Target, the ferric uptake regulation protein (Fur) from Hyphomicrobiales, possibly one domain of it: MSMPGTERRADPARPQRGRNRQLVLDALRGAGRPLGAYELLRQLRSEGLRSPLQVYRALDRLIEEGSVHKIESVSAYAVCTGAECGSGGPVVFAICTRCGQAAEARDPGLGQLLGRLARRQGFRLEASTVELSGLCEACAQG
Starting binder, a nanobody (VHH): QVQLQESGGGLVQPGGSLRLSCAASGTTSPIRLMGWYRQAPGKERELVASIYRPRDIYYAESVEGRFTISRDNVKNTLYLQMNSLKPEDTAMYYCRDEESESWGQGTQVTVSS

Co-folded model of the target and the binder:
Amino acid sequence: MSMPGTERRADPARPQRGRNRQLVLDALRGAGRPLGAYELLRQLRSEGLRSPLQVYRALDRLIEEGSVHKIESVSAYAVCTGAECGSGGPVVFAICTRCGQAAEARDPGLGQLLGRLARRQGFRLEASTVELSGLCEACAQG
Amino acid sequence: QVQLQESGGGLVQPGGSLRLSCAASGTTSPIRLMGWYRQAPGKERELVASIYRPRDIYYAESVEGRFTISRDNVKNTLYLQMNSLKPEDTAMYYCRDEESESWGQGTQVTVSS
């Protein structure tokens, strides 16, 4: 497979290593809400992604890098920008059940609390995720 | 070359259940992304459910809550448990390995009163 290296999307003669990863990341950034793998495939078909495996491979790389987090409660993916992304610390997302927006939340003491809970159970904590389900400010106001 | 063989189809009453199986052979590695598709007469083949590694599962809206995809990596077999079947579920069901782009030959599911 051959393609221009760091060239912009305007020259799509060949996919290149890392291009699919960047396309997926940009789509997630532009969406403003979590997207599922098949939503991503549908949106990126015009960019040359034709297989769900291409999307999943890109997502795997982005998750490994700490740039993206899977939100299990809605089976979708969101951009992850906090220092805890990729470090195994608590990743916190608040998901609005009305509009579907997801917001990163931070609490400096949460990682310590979860670590203490795990130690009391004899559990070696490798990663943690907190998903909050409710209404965002806009949707709560009516 | 990956070879896929579906089984478990049949005739069932509305509200009934069936379990489809798809045995994969011709590979020494676990298949990472597999899916079930269906095709009703006169319609295009549509994705019903897929599983990417054990934790990433997709269901079409029309079957969510009624169908369960799973797989046994030791037997290299993909399953689709279909509950609360409706006449609209009548179709030929196909297993697919997305990596090799291989299809099985299909197994017929018919839901009729």

Fur proteins are bacterial regulators that switch genes in response to iron. Everything said here about structure and binding comes from computer prediction; none of it has been measured in a laboratory. Residues are numbered sequentially along each chain as shown.

The site on the target combines helix residues Y38, P52, L53, Y56, R57 and D60 with strand residues K70, S75 and Y77. It offers a greasy, partly aromatic surface edged by charges of both signs. In the starting model, binder L33 (CDR1) covers target P52, L53 and Y56. In CDR2, binder Y52 lies against L53, Y56 and D60 and hydrogen-bonds to D60, while R53 forms a salt bridge with D60. D56 pairs with K70 and hydrogen-bonds to Y77, and the backbone of R55 hydrogen-bonds to K70. Binder S50, Y58 and framework L47 meet target Y38. In CDR3, E98 touches P52 and E99 pairs with R57. Binder R32 (CDR1) sits near R57, which has the same charge.

## Mutant 1: L33D + D56N

What happens when CDR1 gains an acid at position 33 and CDR2 swaps its acid at 56 for the matching amide? The mutant is far less likely to bind, by the model, and the parent sequence stays. L33 covers the greasy patch of P52, L53 and Y56, and D56 holds K70 and Y77; with both mutations, no binding pose can be trusted. A likely reason is that a charge suits that patch poorly while N56 gives up the charge that pairs with K70. The two effects cannot be separated.

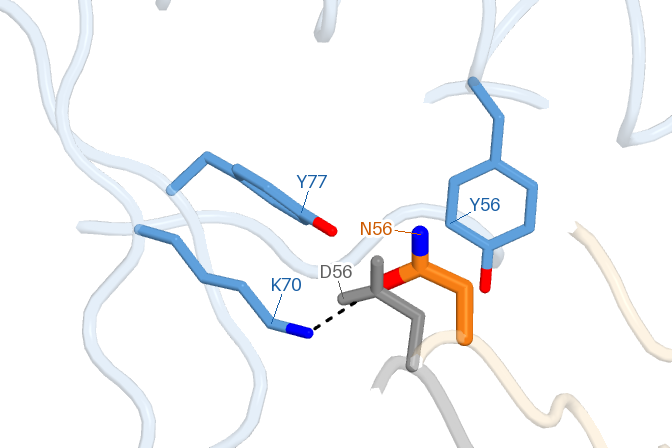
Close-up of D56N, with the old side chain gray, the new one orange, and target residues Y56, K70 and Y77 blue. Only one of the repeated predictions is pictured each time, with dashes for its possible hydrogen bonds; the discussion ignores those that don't recur across predictions.

## Mutant 2: R32E + D56Y

Can a reversed charge at CDR1 position 32 go together with an aromatic ring at CDR2 position 56? Predicted affinity decreases sharply, and the parent sequence is kept. The original R32 lies near target R57, like against like, so an acid there looks reasonable on charge alone. D56, however, pairs with K70, and tyrosine is bulkier and carries no negative charge to replace it. That may be the trouble, though the model yields no reliable pose to confirm it.

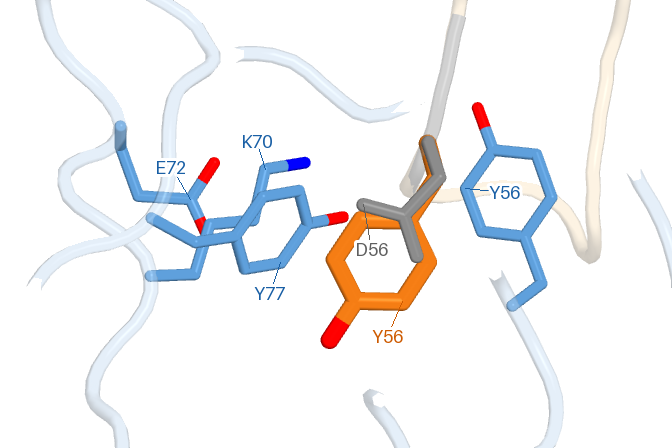
Close-up of D56Y laid onto the earlier design's pose, with target residues Y56, K70, E72 and Y77.

## Mutant 3: R32D + E99D

What if position 32 becomes aspartate while the CDR3 acid at 99 is shortened by one carbon? This mutant outperforms the parent sequence in silico, so both mutations carry forward. D32 now forms a salt bridge with target R57, where R32 had only a like charge nearby. D99 keeps the contact with L53 and the salt bridge with R57 that E99 had. The backbone hydrogen bond from binder R55 to K70 disappears. Replacing repulsion with attraction at R57 probably helps, but the share owed to E99D is unknown.

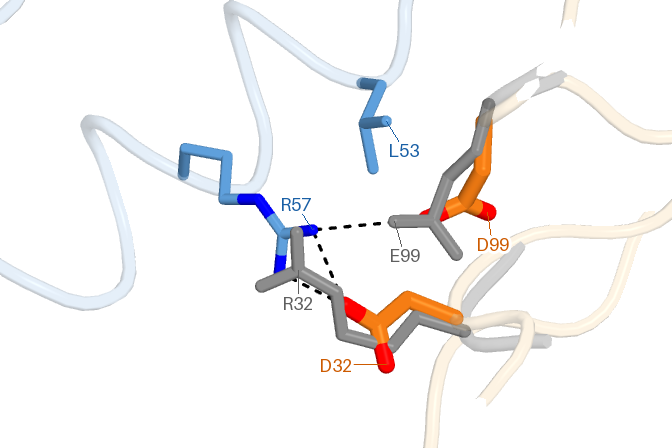
Close-up of R32D and E99D, with target residues L53 and R57.

## Mutant 4: Y58L + E98G

Starting from the new parent sequence, does the interface tolerate leucine at CDR2 position 58 and glycine at CDR3 position 98? The mutant ranks lower, and the parent sequence stands. L58 still rests against target Y38, as Y58 does. G98, having no side chain, loses the contact E98 makes with P52 and only grazes L53. The neighbouring D99 also loses its salt bridge with R57. The weakened CDR3 contacts may account for the drop, but Y58L could contribute too.

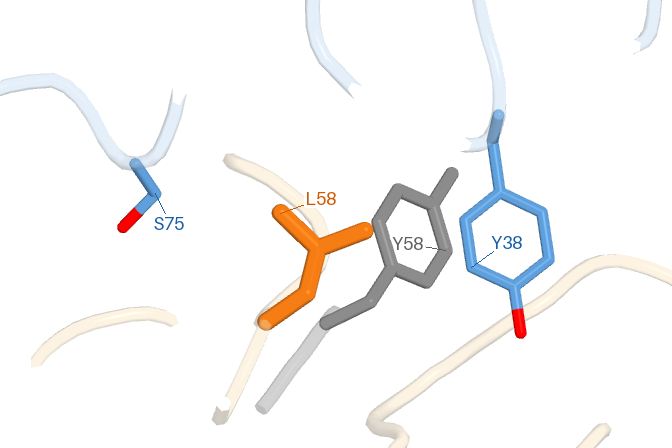
Close-up of Y58L, with target residues Y38 and S75.

## Mutant 5: Y52V + Y58S

Can two CDR2 tyrosines give way to smaller side chains? The model predicts a steep loss of binding, and the parent sequence remains. Y52 spans L53, Y56 and D60 and hydrogen-bonds to D60; Y58 lies against Y38. Valine and serine both lack an aromatic ring, so lost contact area is a plausible cause. With no dependable pose, the blame cannot be divided.

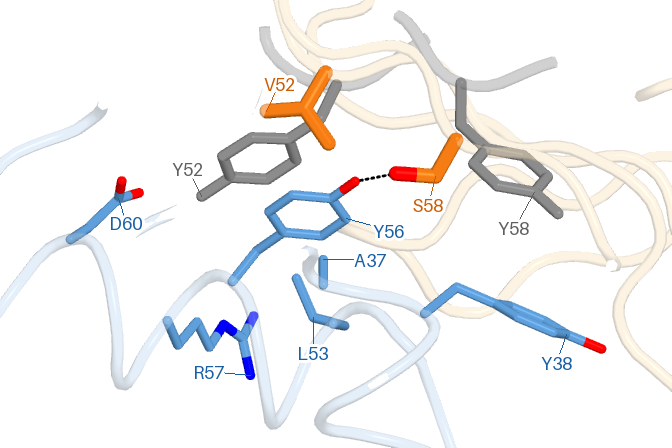
Close-up of Y52V and Y58S, with target residues A37, Y38, L53, Y56, R57 and D60.

## Mutant 6: Y52I + D56Q

Would a larger aliphatic residue at 52 fare well alongside a neutral amide at 56? This mutant falls far behind the parent sequence in the predicted ranking and is dropped. Isoleucine is greasy but cannot make the hydrogen bond Y52 makes to target D60. Glutamine is polar but lacks the charge D56 uses to pair with K70. Either loss could matter; the model finds no convincing pose in which to weigh them.

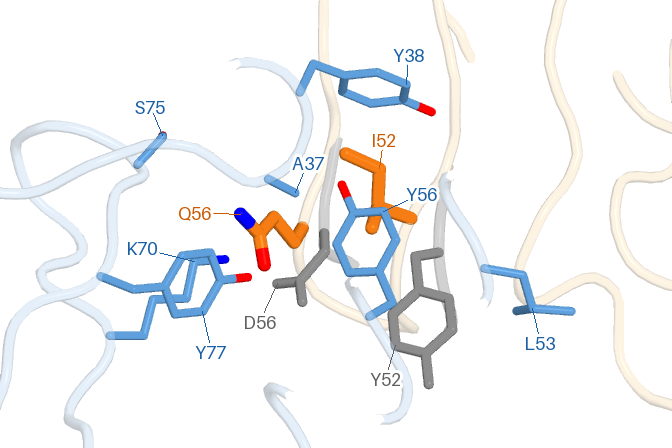
Close-up of Y52I and D56Q laid onto the earlier design's pose, with target residues A37, Y38, L53, Y56, K70, S75 and Y77.

## Mutant 7: Y52V + E98Y

If valine replaces the tyrosine at 52, can a new tyrosine at CDR3 position 98 make up for it? It does not: the mutant is predicted to diminish binding severely, and the parent sequence is unchanged. Y52 contacts L53, Y56 and D60, whereas E98 touches only P52. Valine removes both the ring and the hydrogen-bonding group at 52, which may outweigh anything Y98 offers. Without a settled pose, the effect of Y98 stays unclear.

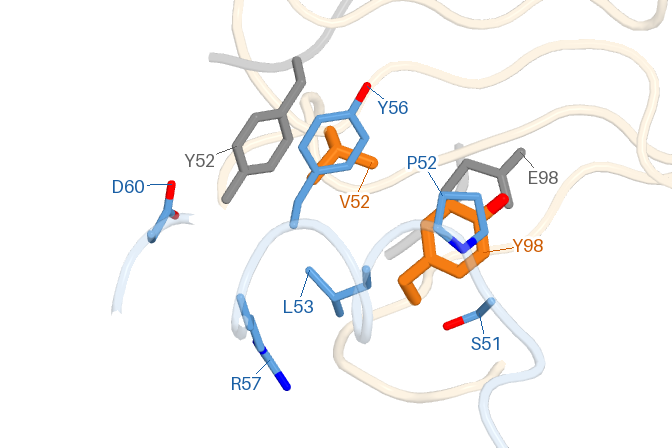
Close-up of Y52V and E98Y, with target residues S51, P52, L53, Y56, R57 and D60.

## Mutant 8: S50T + D56E

How does CDR2 respond to two conservative mutations, each adding one carbon? The mutant underperforms in silico, by a plain rather than a drastic margin, and the parent sequence holds. T50 keeps the hydrogen bond to target Y38. E56 keeps the contacts with Y56 and K70, the salt bridge with K70 and the hydrogen bond to Y77. The listed contacts therefore do not explain the result.

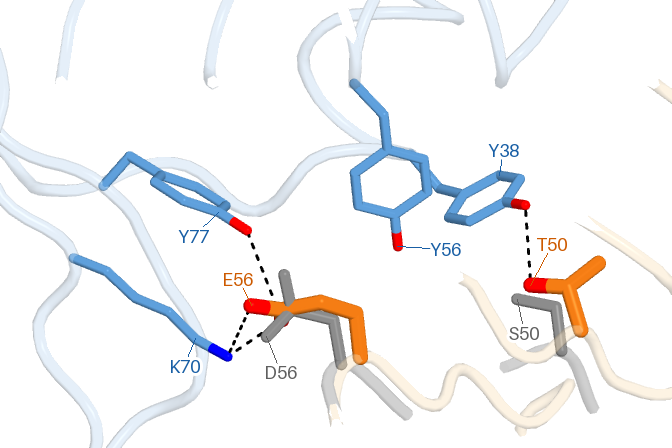
Close-up of S50T and D56E, with target residues Y38, Y56, K70 and Y77.

## Mutant 9: D32Q + Y52W

What if D32 turns neutral and Y52 becomes a larger aromatic? Predicted affinity decreases plainly, and neither mutation is kept. Q32 merely brushes R57, with no salt bridge. W52 still covers L53 and Y56 but gives up both its contact with D60 and the hydrogen bond there. Lost polar and charged pairing is a fair inference, shared between the two positions.

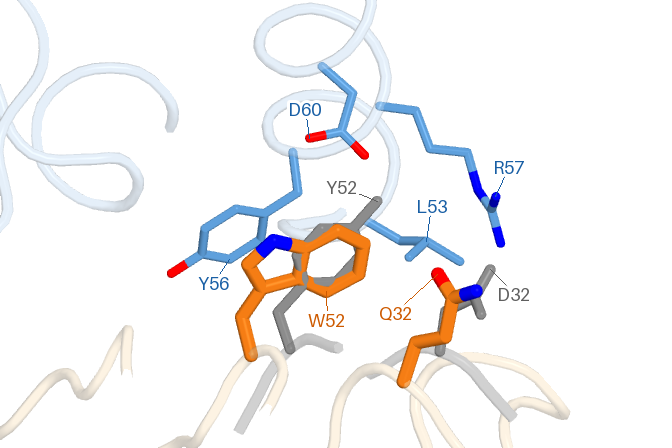
Close-up of D32Q and Y52W, with target residues L53, Y56, R57 and D60.

## Mutant 10: D32G + Y52L

Does the site accept glycine at 32 together with leucine at 52? By the model, this mutant is much less likely to bind, and the parent sequence continues. Glycine cannot replace D32's salt bridge with R57, and leucine has neither the ring nor the hydrogen-bonding group of Y52. Both losses point the same way, but the prediction offers no firm pose to tell them apart.

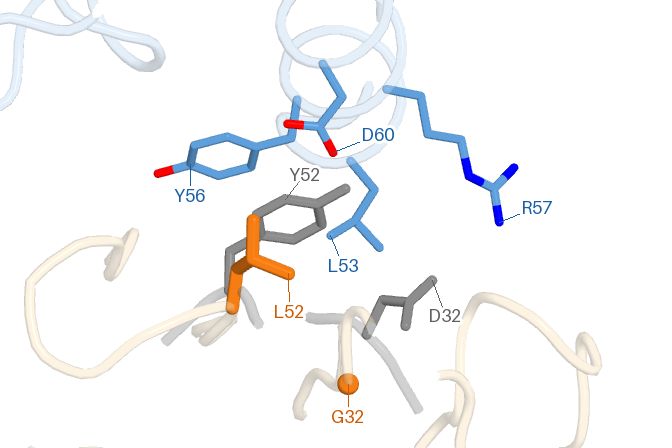
Close-up of D32G and Y52L, with target residues L53, Y56, R57 and D60.

## Mutant 11: P54G + S100T

Can mutations at CDR2 position 54 and CDR3 position 100, neither in steady contact with the target, change anything? They can: the mutant ranks higher, and G54 and T100 join the parent sequence. Neither new residue gains a steady contact. The one listed change is binder D56 coming near target D60, a like-charge approach that should not help by itself. The contacts leave the gain unexplained, and nothing shows which mutation matters.

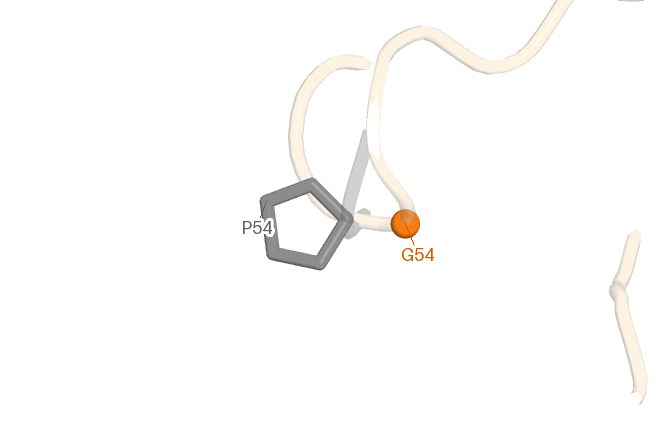
Close-up of P54G, with no target residue close enough to be drawn.

## Mutant 12: R53K + Y58M

In the updated parent sequence, what follows from exchanging one base for another at 53 and placing methionine at 58? Predicted binding drops heavily, and both mutations are discarded. K53 keeps the salt bridge with target D60. M58 reaches A37, Y38 and Y56, more residues than Y58 touches, yet the whole pose shifts. Binder S50 loses its hydrogen bond to Y38, and D56 no longer rests against K70, although it also moves away from D60. The flexible, non-aromatic M58 may favor this altered placement, but R53K cannot be ruled out.

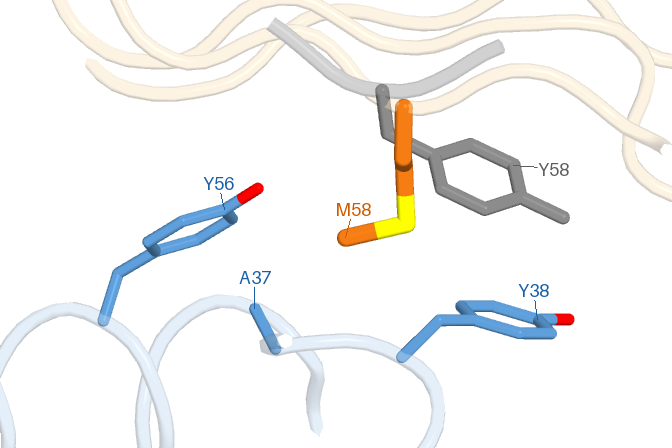
Close-up of Y58M, with target residues A37, Y38 and Y56.

## Mutant 13: D56H + Y58L

Can histidine stand in for the acid at 56 while leucine takes position 58? The model ranks this mutant far lower, so the parent sequence survives. D56 pairs with K70 and hydrogen-bonds to Y77; histidine brings no negative charge for that lysine, a probable weakness. L58 also removes the ring that lies against Y38. No pose is clear enough to apportion the loss.

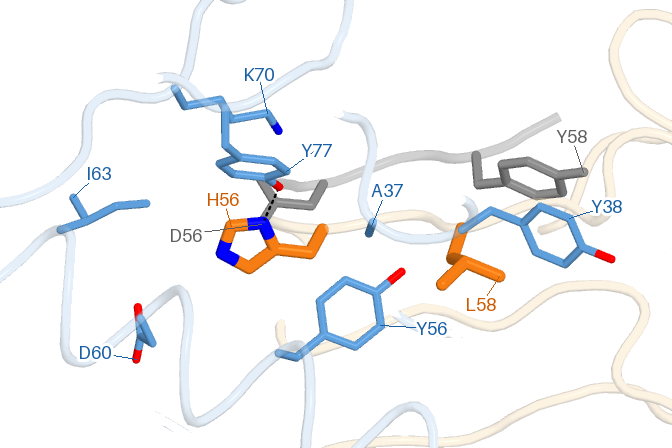
Close-up of D56H and Y58L, with target residues A37, Y38, Y56, D60, I63, K70 and Y77.

## Mutant 14: L33G + Y52H

What happens if L33 loses its side chain and Y52 takes a smaller, more polar ring? The mutant is predicted to bind far more weakly and is set aside. L33 and Y52 both cover target L53 and Y56, and L33 also reaches P52. Glycine leaves that greasy surface bare, and histidine probably covers less of it than tyrosine. The model again settles on no trustworthy pose, so the two remain entangled.

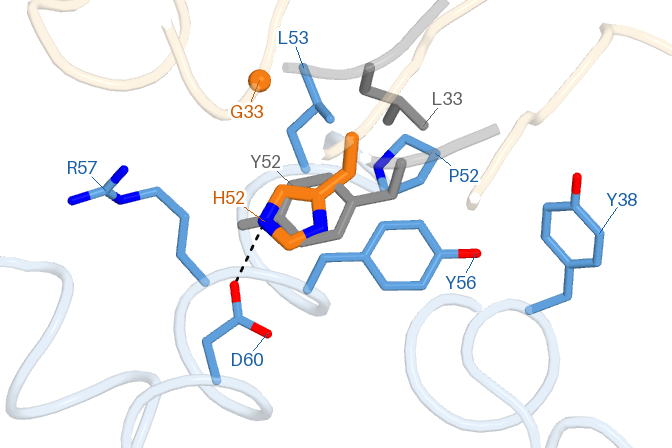
Close-up of L33G and Y52H, with target residues Y38, P52, L53, Y56, R57 and D60.

## Mutant 15: Y52P + Y58W

Would proline at 52 work beside a larger aromatic at 58? Computed binding suffers a large loss, and the parent sequence is retained. Proline lacks both the ring and the hydrogen-bonding group that Y52 presents to L53, Y56 and D60. W58 keeps an aromatic ring, so the loss at 52 is the easier one to explain, though the extra bulk at 58 may also hurt. There is no reliable pose to decide.

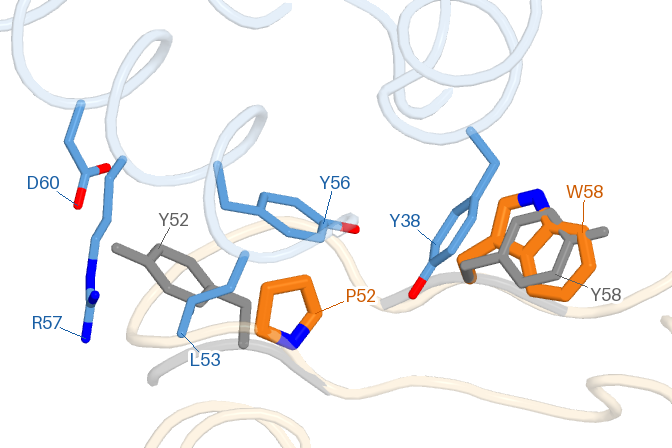
Close-up of Y52P and Y58W laid onto the earlier design's pose, with target residues Y38, L53, Y56, R57 and D60.

## What does this target want from a binder?

The best design overall is the parent sequence left standing, which carries R32D, E99D, P54G and S100T and is predicted to bind far better than the starting nanobody: QVQLQESGGGLVQPGGSLRLSCAASGTTSPIDLMGWYRQAPGKERELVASIYRGRDIYYAESVEGRFTISRDNVKNTLYLQMNSLKPEDTAMYYCRDEDTESWGQGTQVTVSS

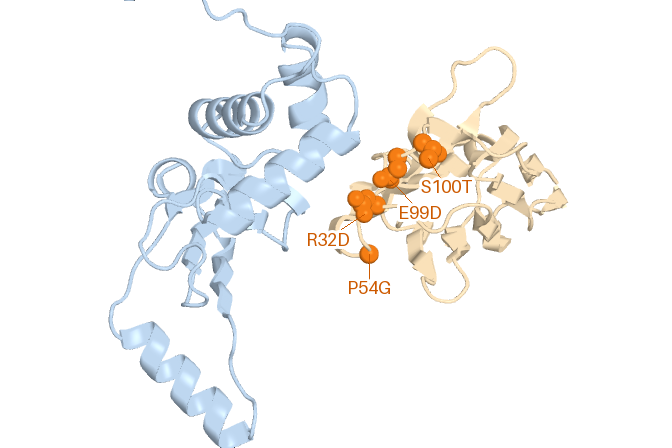
The whole final complex, with the target pale blue, the binder pale orange, and the side chains that differ from the start shown as orange spheres.

The predictions favor acids facing target R57: D32 and D99 both pair with it in the final model. Basic or neutral residues at 32 lose that pairing, although the neutral ones were tried only alongside changes at Y52.

Position 52 favors tyrosine, which joins an aromatic surface over L53 and Y56 to a hydrogen bond with D60. Every replacement tried there ranks lower, always with a partner mutation. Tryptophan, which keeps much of the surface, comes with a smaller loss than the aliphatic residues, histidine or proline.

Position 56 favors aspartate, facing K70 and Y77. Neutral residues and histidine accompany large losses; glutamate keeps the contacts but still accompanies a plain one. Position 33 favors a greasy side chain over P52, L53 and Y56, so aspartate and glycine look unwise, with the doubt that each came with another mutation.

Near target Y38, tyrosine at 58 remains the safest choice, since no substitute belongs to an improved design, and S50 adds a hydrogen bond. R53 pairs with D60; lysine can too, but its own effect is not isolated. Finally, G54 and T100 show that positions without steady contacts can matter in the predictions, even when the reason stays hidden.